A phenylalanine is the only aromatic residue at the site examined here, a mostly helical surface of the flagellar protein FliS from an unclassified Planctomycetota bacterium. The binder is a 126-residue nanobody, numbered sequentially along its chain and not by an antibody scheme. All structures and binding effects are model predictions, and none is an experimental finding.

Target sequence: MSSKNPVAAYQETSLESAPPIKIVRLLYQSAIRRMEQARRLELPAQVAAFNEAIAKSDAIVTELRFSLDHSHSPDLCQRLEGLYLFVEERLGLAMGERNGEHLLPALTVMRTLLDAWEQVELQVGQAA

Starting nanobody: QVQLQESGGGLVMTGGSLRLSCAVSGRILAIFGMAWFRQAPGKEREFVSGMRWSGPSTYSADSVKDRFTISRDKTKNTVYLQMNSLKPEDTAVYYCAANIDDDEDGLQSGDDIVYWGQGTQVTVSS

Computed backbone of the complex, before any changes:
Amino acid sequence: MSSKNPVAAYQETSLESAPPIKIVRLLYQSAIRRMEQARRLELPAQVAAFNEAIAKSDAIVTELRFSLDHSHSPDLCQRLEGLYLFVEERLGLAMGERNGEHLLPALTVMRTLLDAWEQVELQVGQAA
Amino acid sequence: QVQLQESGGGLVMTGGSLRLSCAVSGRILAIFGMAWFRQAPGKEREFVSGMRWSGPSTYSADSVKDRFTISRDKTKNTVYLQMNSLKPEDTAVYYCAANIDDDEDGLQSGDDIVYWGQGTQVTVSS
């Protein structure tokens, strides 16, 4: 063996999936955007688009809740779980009553949590 | 969490065809955007073709739009790239990719991609 190929070392490390904190931030942003879209729709004329936006946001929040690892931070995870269940309840009420005003408290929770996650992501990036 | 595994690459003659497969494991959200990217030696990774997991709209780079077709099979949790009329310029490592937002513009940029496969080599010889 005469030598190793240094270009191969670059290729072996060139592709990485996003870190978990970035994935969480993107999920939050998508859920918030879907709820904001739902609130701008005119009811009852656009009820199908309204239900679709809510269903997409509900799927995201449910994924966030099921992805919690309670073994590492049980108190925090319990608090997050309660907040996600609250958001899911508001999404259900908005769809069932065809009323986007139910989404305002859910948006407040999600935006507050998003700000917190963005601060965590900045701290992780600067520590590297 | 989602994992992506490509297969179907290999050596093919100019003018030939290949079909790449991307097995998707884990929870797949209806809002996922799925895409193929490629990276030739010494070049930046570039978008090839994409679609929403919910379907049916697809998008392809101008250089491949009449030759490559993205598709998916929800029952097999698999994304495909049918590559026809292959040229030596198509030689690259092909990556399956997903983002969590099915927005068309975000899917093409690559900046919103959250899941990447490990890649499969396609080599087109004259």

The starting nanobody has no reliable pose on the target and serves as the initial baseline, the best design so far. All substitutions are in the binder.

If I31P+I100V+D111G is made, the binder is predicted to bind worse. The substitutions stiffen CDR1, and shorten one side chain and remove a charge in CDR3. Neither sequence docks reliably, so contacts cannot explain the decline.

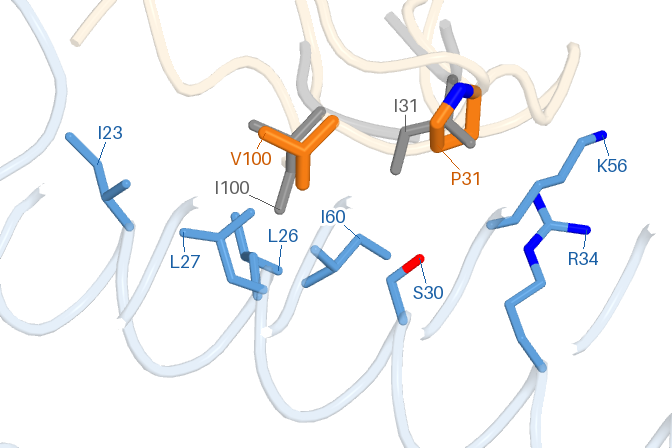
I100V and I31P near target L26, L27, K56 and I60, with old side chains gray, new ones orange and target residues blue. The close-ups each come from a single predicted structure, whose polar contacts are dashed; some don't hold up in repeat predictions, and the text doesn't count them.

Predicted affinity following G106R is essentially unchanged. The new CDR3 arginine lies against target R33, where any benefit of packing may be offset by the proximity of like charges.

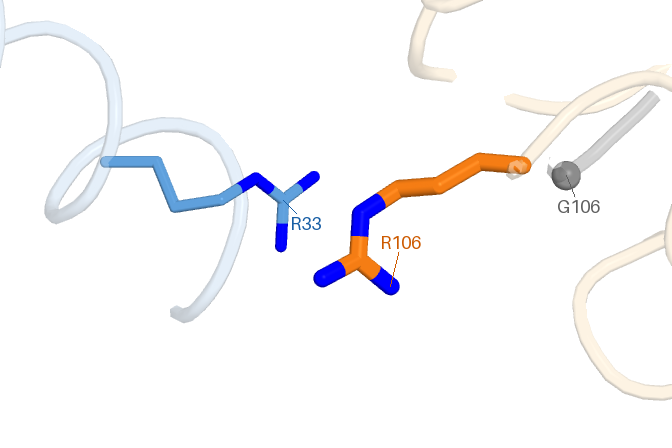
G106R with target R33.

When V114A is introduced into the baseline, modelled binding stays about the same. Trimming this CDR3 side chain leaves the binder without a settled pose.

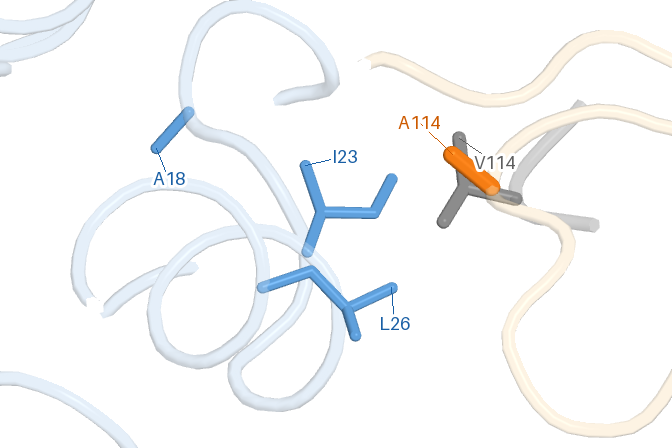
V114A with target A18, I23 and L26.

I100V+G106R+V114A is a predicted improvement on the baseline. The binder now docks, with V100 against target L26 and L27, R106 against target R33, and A114 making a backbone-to-backbone hydrogen bond with target A18. Neither G106R nor V114A helps alone and I100V is not tested alone, so the gain belongs to the combination, which becomes the baseline.

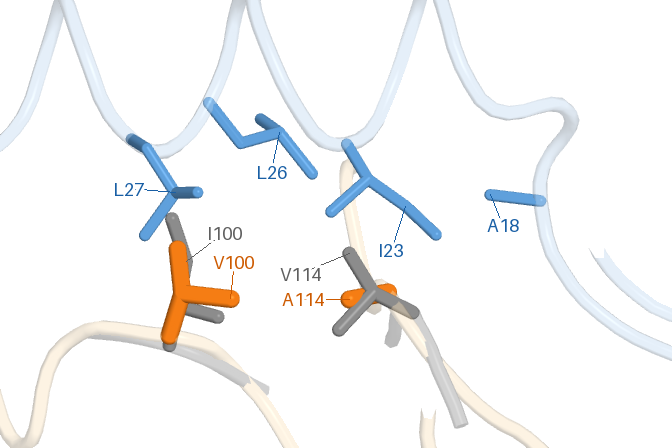
I100V and V114A with target A18, I23, L26 and L27.

If R106G+D112G is made, the binder is expected to bind far worse. In the baseline, R106 rests on target R33, while D112 forms salt bridges with target K22 and R25 and touches L26. Glycines in CDR3 can supply none of these contacts, and the pose becomes uncertain, though the share of each substitution is unknown.

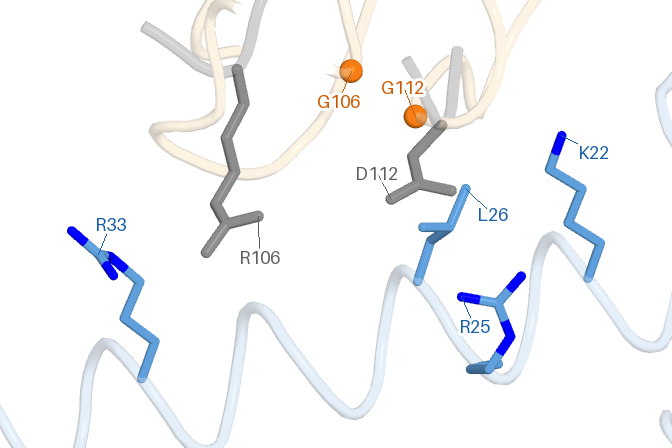
D112G and R106G with target K22, R25, L26 and R33.

Computed affinity following R106P is lower. Proline loses the packing on target R33 and finds no stable replacement. The long arginine side chain appears useful in this pose despite its charge, although proline may also distort the loop.

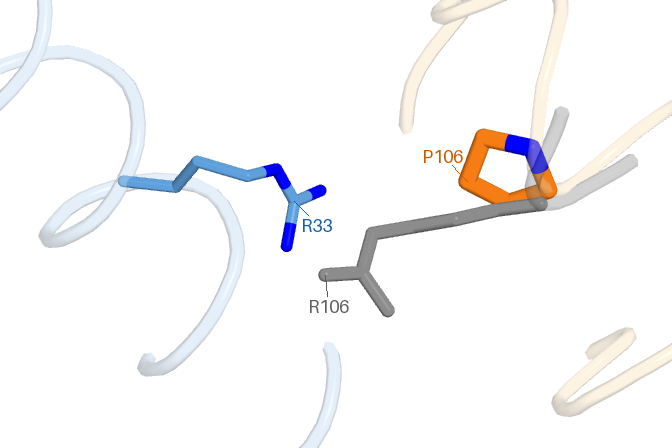
R106P with target R33.

When A114L is introduced, predicted binding is improved. Leucine exchanges the backbone hydrogen bond to target A18 for packing on target I23 and L26, a nonpolar patch that plausibly suits a larger aliphatic side chain. The pose also shifts: binder R27 gains contact with target F66 and a hydrogen bond to S67, and binder L29 reaches target A59. Binder I31 leaves target K56 and I60, and V100 leaves target L26. This design becomes the baseline.

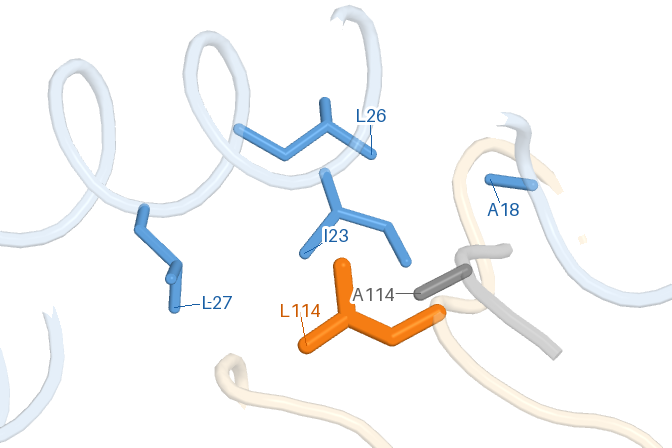
A114L with target A18, I23, L26 and L27.

R27Q+A30F+D102V is a large predicted regression, with no dependable pose. In CDR1, R27 had paired with target E63 and contacted F66 and S67, while A30 lay against target I60 and E63. In CDR3, D102 had formed salt bridges with target R34 and K56. Lost charge pairing and crowding by phenylalanine are both possible causes.

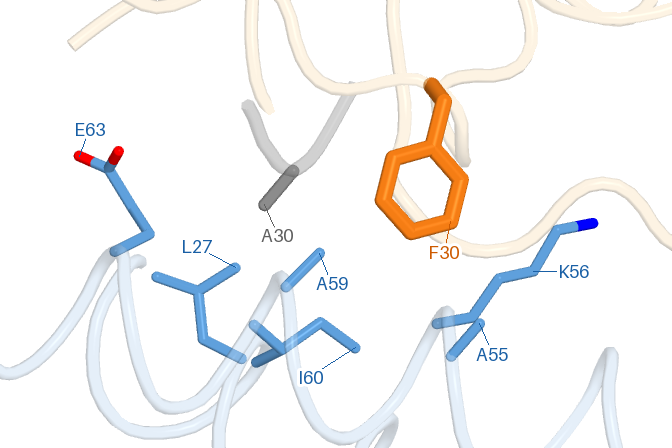
A30F, with the variant laid onto the earlier pose, near target K56, A59, I60 and E63.

If D102Y is made, the binder is predicted to bind far worse, and it no longer docks reliably. The aspartate lies near the like-charged target E52, but its salt bridges with target R34 and K56 appear to matter more. Tyrosine, like the valine before it, cannot balance these positive charges.

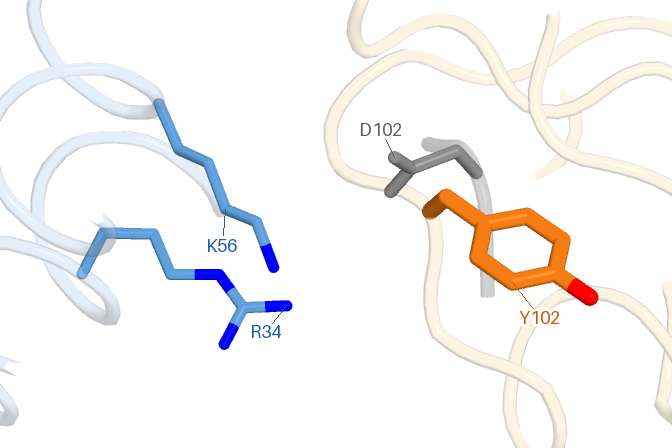
D102Y with target R34 and K56.

Modelled affinity following F32Y is far lower. F32 in CDR1 packs against target R34, K56, A59 and I60, and adding only a hydroxyl leaves no trustworthy pose. The ring probably occupies a snug space with little tolerance for a polar tip.

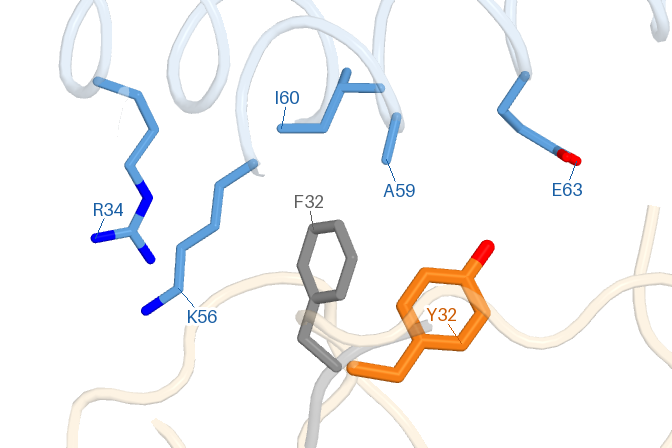
F32Y with target R34, K56, A59, I60 and E63.

When R52K+N99S is introduced, predicted binding is improved. Binder position 52 in CDR2 remains a positive charge near target K56, and position 99 in CDR3 has no steady contact before or after, so local contacts do not explain the gain. Elsewhere, R106 regains packing on target R33 and D112 forms a salt bridge with it. Binder R27 loses its packing on target E63, and F32 and V100 lose their packing and backbone hydrogen bond, respectively, with target R34. Both substitutions enter the baseline.

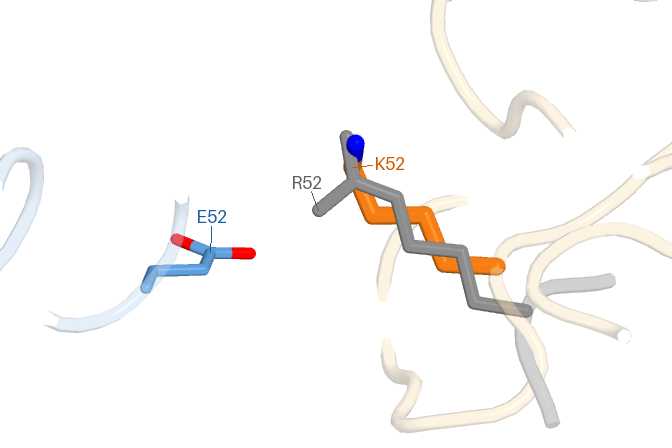
R52K with target E52.

I28T+L114A is a large regression from the baseline in the model. L114 had covered target I23, L26 and L27, whereas alanine reaches only I23. Binder L29 also loses target F66, and V100 loses target I60. Position 28 in CDR1 has no lasting target contact with either side chain.

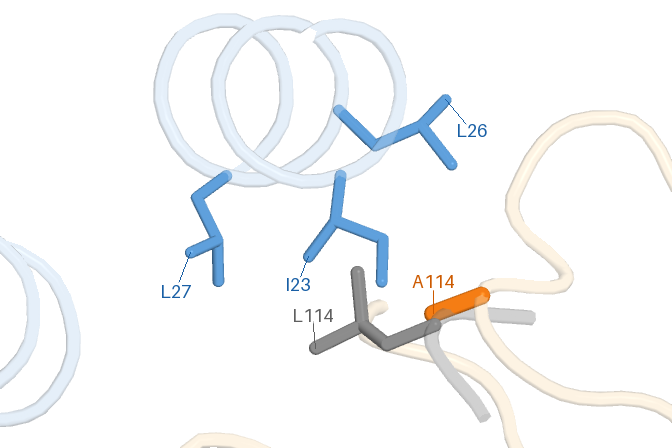
L114A with target I23, L26 and L27.

If L114A is made alone, the binder is expected to bind worse. The backbone hydrogen bond to target A18 returns, but packing on the nonpolar patch is lost, as are the contacts of L29 with target F66 and of V100 with target S30 and I60. Leucine thus seems to steady the wider interface. The milder decline suggests that I28T carried its own cost, perhaps through the shape of CDR1.

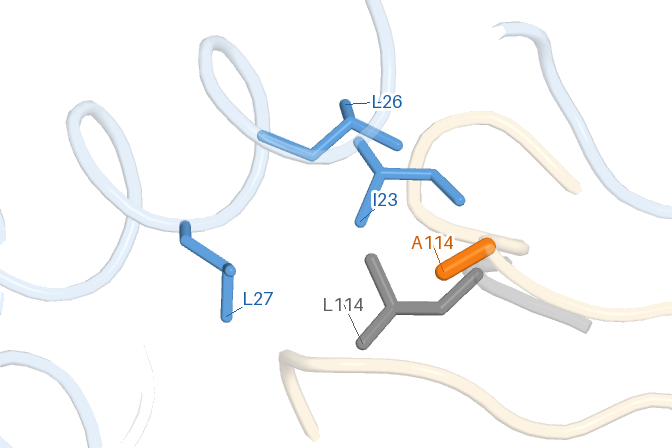
L114A with target I23, L26 and L27.

Predicted affinity following D103E is about the same. The longer CDR3 side chain gives up the salt bridge with target R34, which therefore appears dispensable, possibly because neighboring aspartates also serve that arginine. The baseline keeps D103.

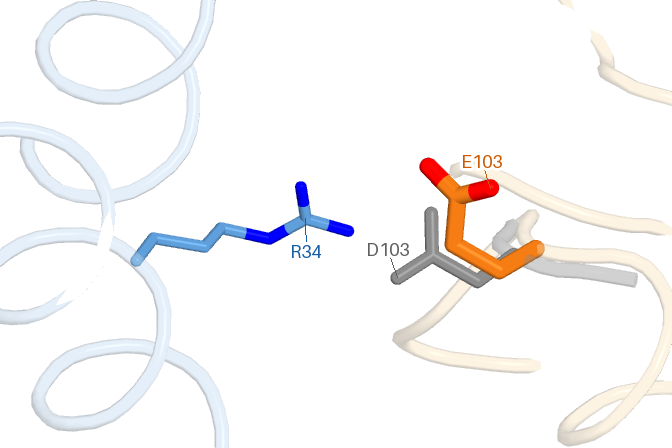
D103E with target R34.

When F32T+L114M+Y115L is introduced, computed binding is greatly weakened. Threonine loses the packing of F32 on target K56, A59 and I60, and methionine keeps only I23 of the patch that L114 covered. Y115 had also rested on target I23, whereas leucine merely grazes target S17. Binder L29 comes away from target A59, T62 and F66. Nonpolar packing erodes broadly, and no single substitution can be blamed.

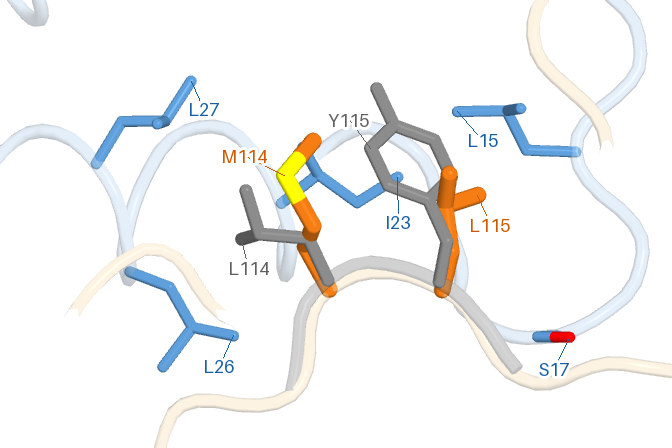
L114M and Y115L with target S17, I23, L26 and L27.

D112L is a large predicted regression. The salt bridge with target R33 gives way to a marginal contact with target L26, and binder L29 loses target F66, although Y115 gains target S17. Together with the earlier design containing D112G, this suggests that the position needs its negative charge.

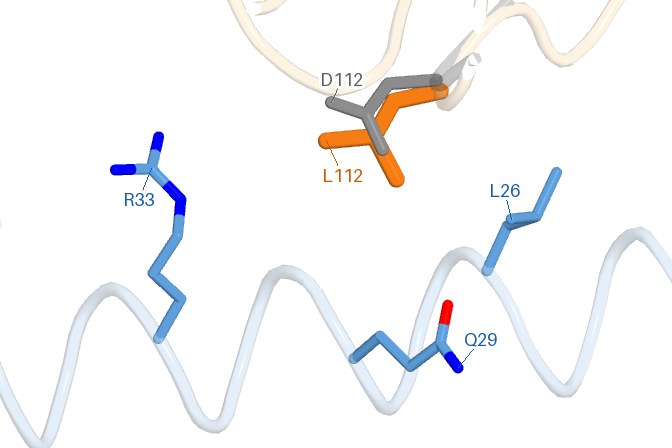
D112L with target L26, Q29 and R33.

If P56G+S109D is made, the binder is predicted to bind about equally well, and the baseline is retained. Neither binder position 56 in CDR2 nor 109 in CDR3 holds a steady target contact before or after, consistent with the neutral result.

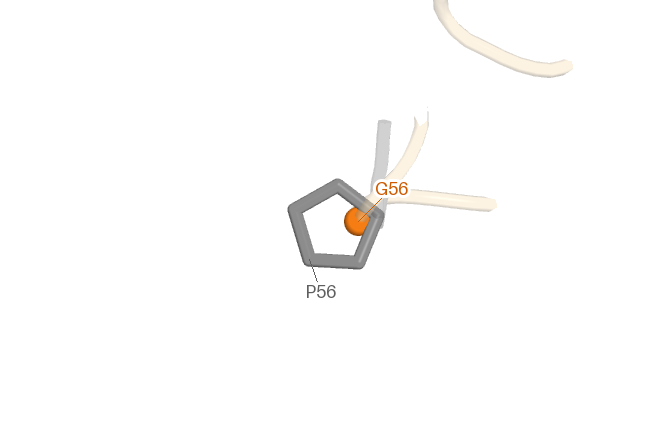
P56G, with no target residue close enough to be drawn.

The best design overall carries R52K+N99S+I100V+G106R+V114L relative to the start. It has a confidently modelled interface and is predicted to bind far better than the starting nanobody.

Final sequence: QVQLQESGGGLVMTGGSLRLSCAVSGRILAIFGMAWFRQAPGKEREFVSGMKWSGPSTYSADSVKDRFTISRDKTKNTVYLQMNSLKPEDTAVYYCAASVDDDEDRLQSGDDILYWGQGTQVTVSS

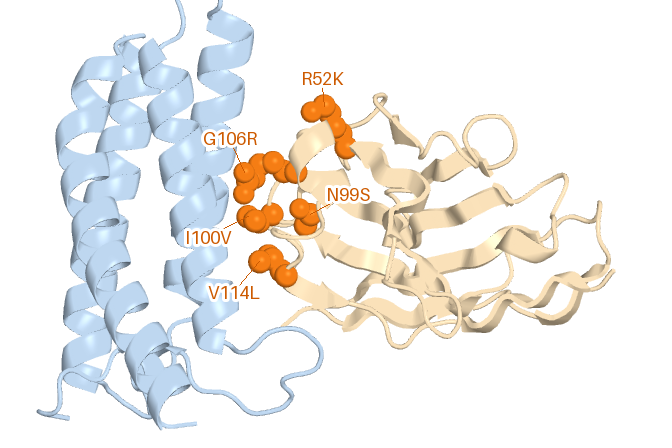
The final complex, with the target pale blue, the binder pale orange and side chains that differ from the start as orange spheres.

The predictions favor a binder that covers the target's nonpolar patches and supplies acidic partners for its basic residues. On the patch formed by target I23, L26 and L27, leucine at binder position 114 is preferred to alanine, with Y115 and V100 packing alongside. Against target K56, A59 and I60, the model favors phenylalanine at position 32. Binder L29 and the small A30 extend this surface toward target E63 and F66, and binder R27 pairs with E63 and hydrogen-bonds to S67, although these CDR1 residues are not tested singly.

The favored acidic residues are D102, facing target R34 and K56, and D112, facing target R33. D101 bridges both arginines but is untested, while position 103 tolerates glutamate. Arginine at 106 is preferred to proline despite its nearness to target R33, and K52 and S99 are supported only as a pair. The predictions argue against replacing D102 or D112 with uncharged hydrophobic residues, adding a hydroxyl to F32, or shrinking L114 to alanine.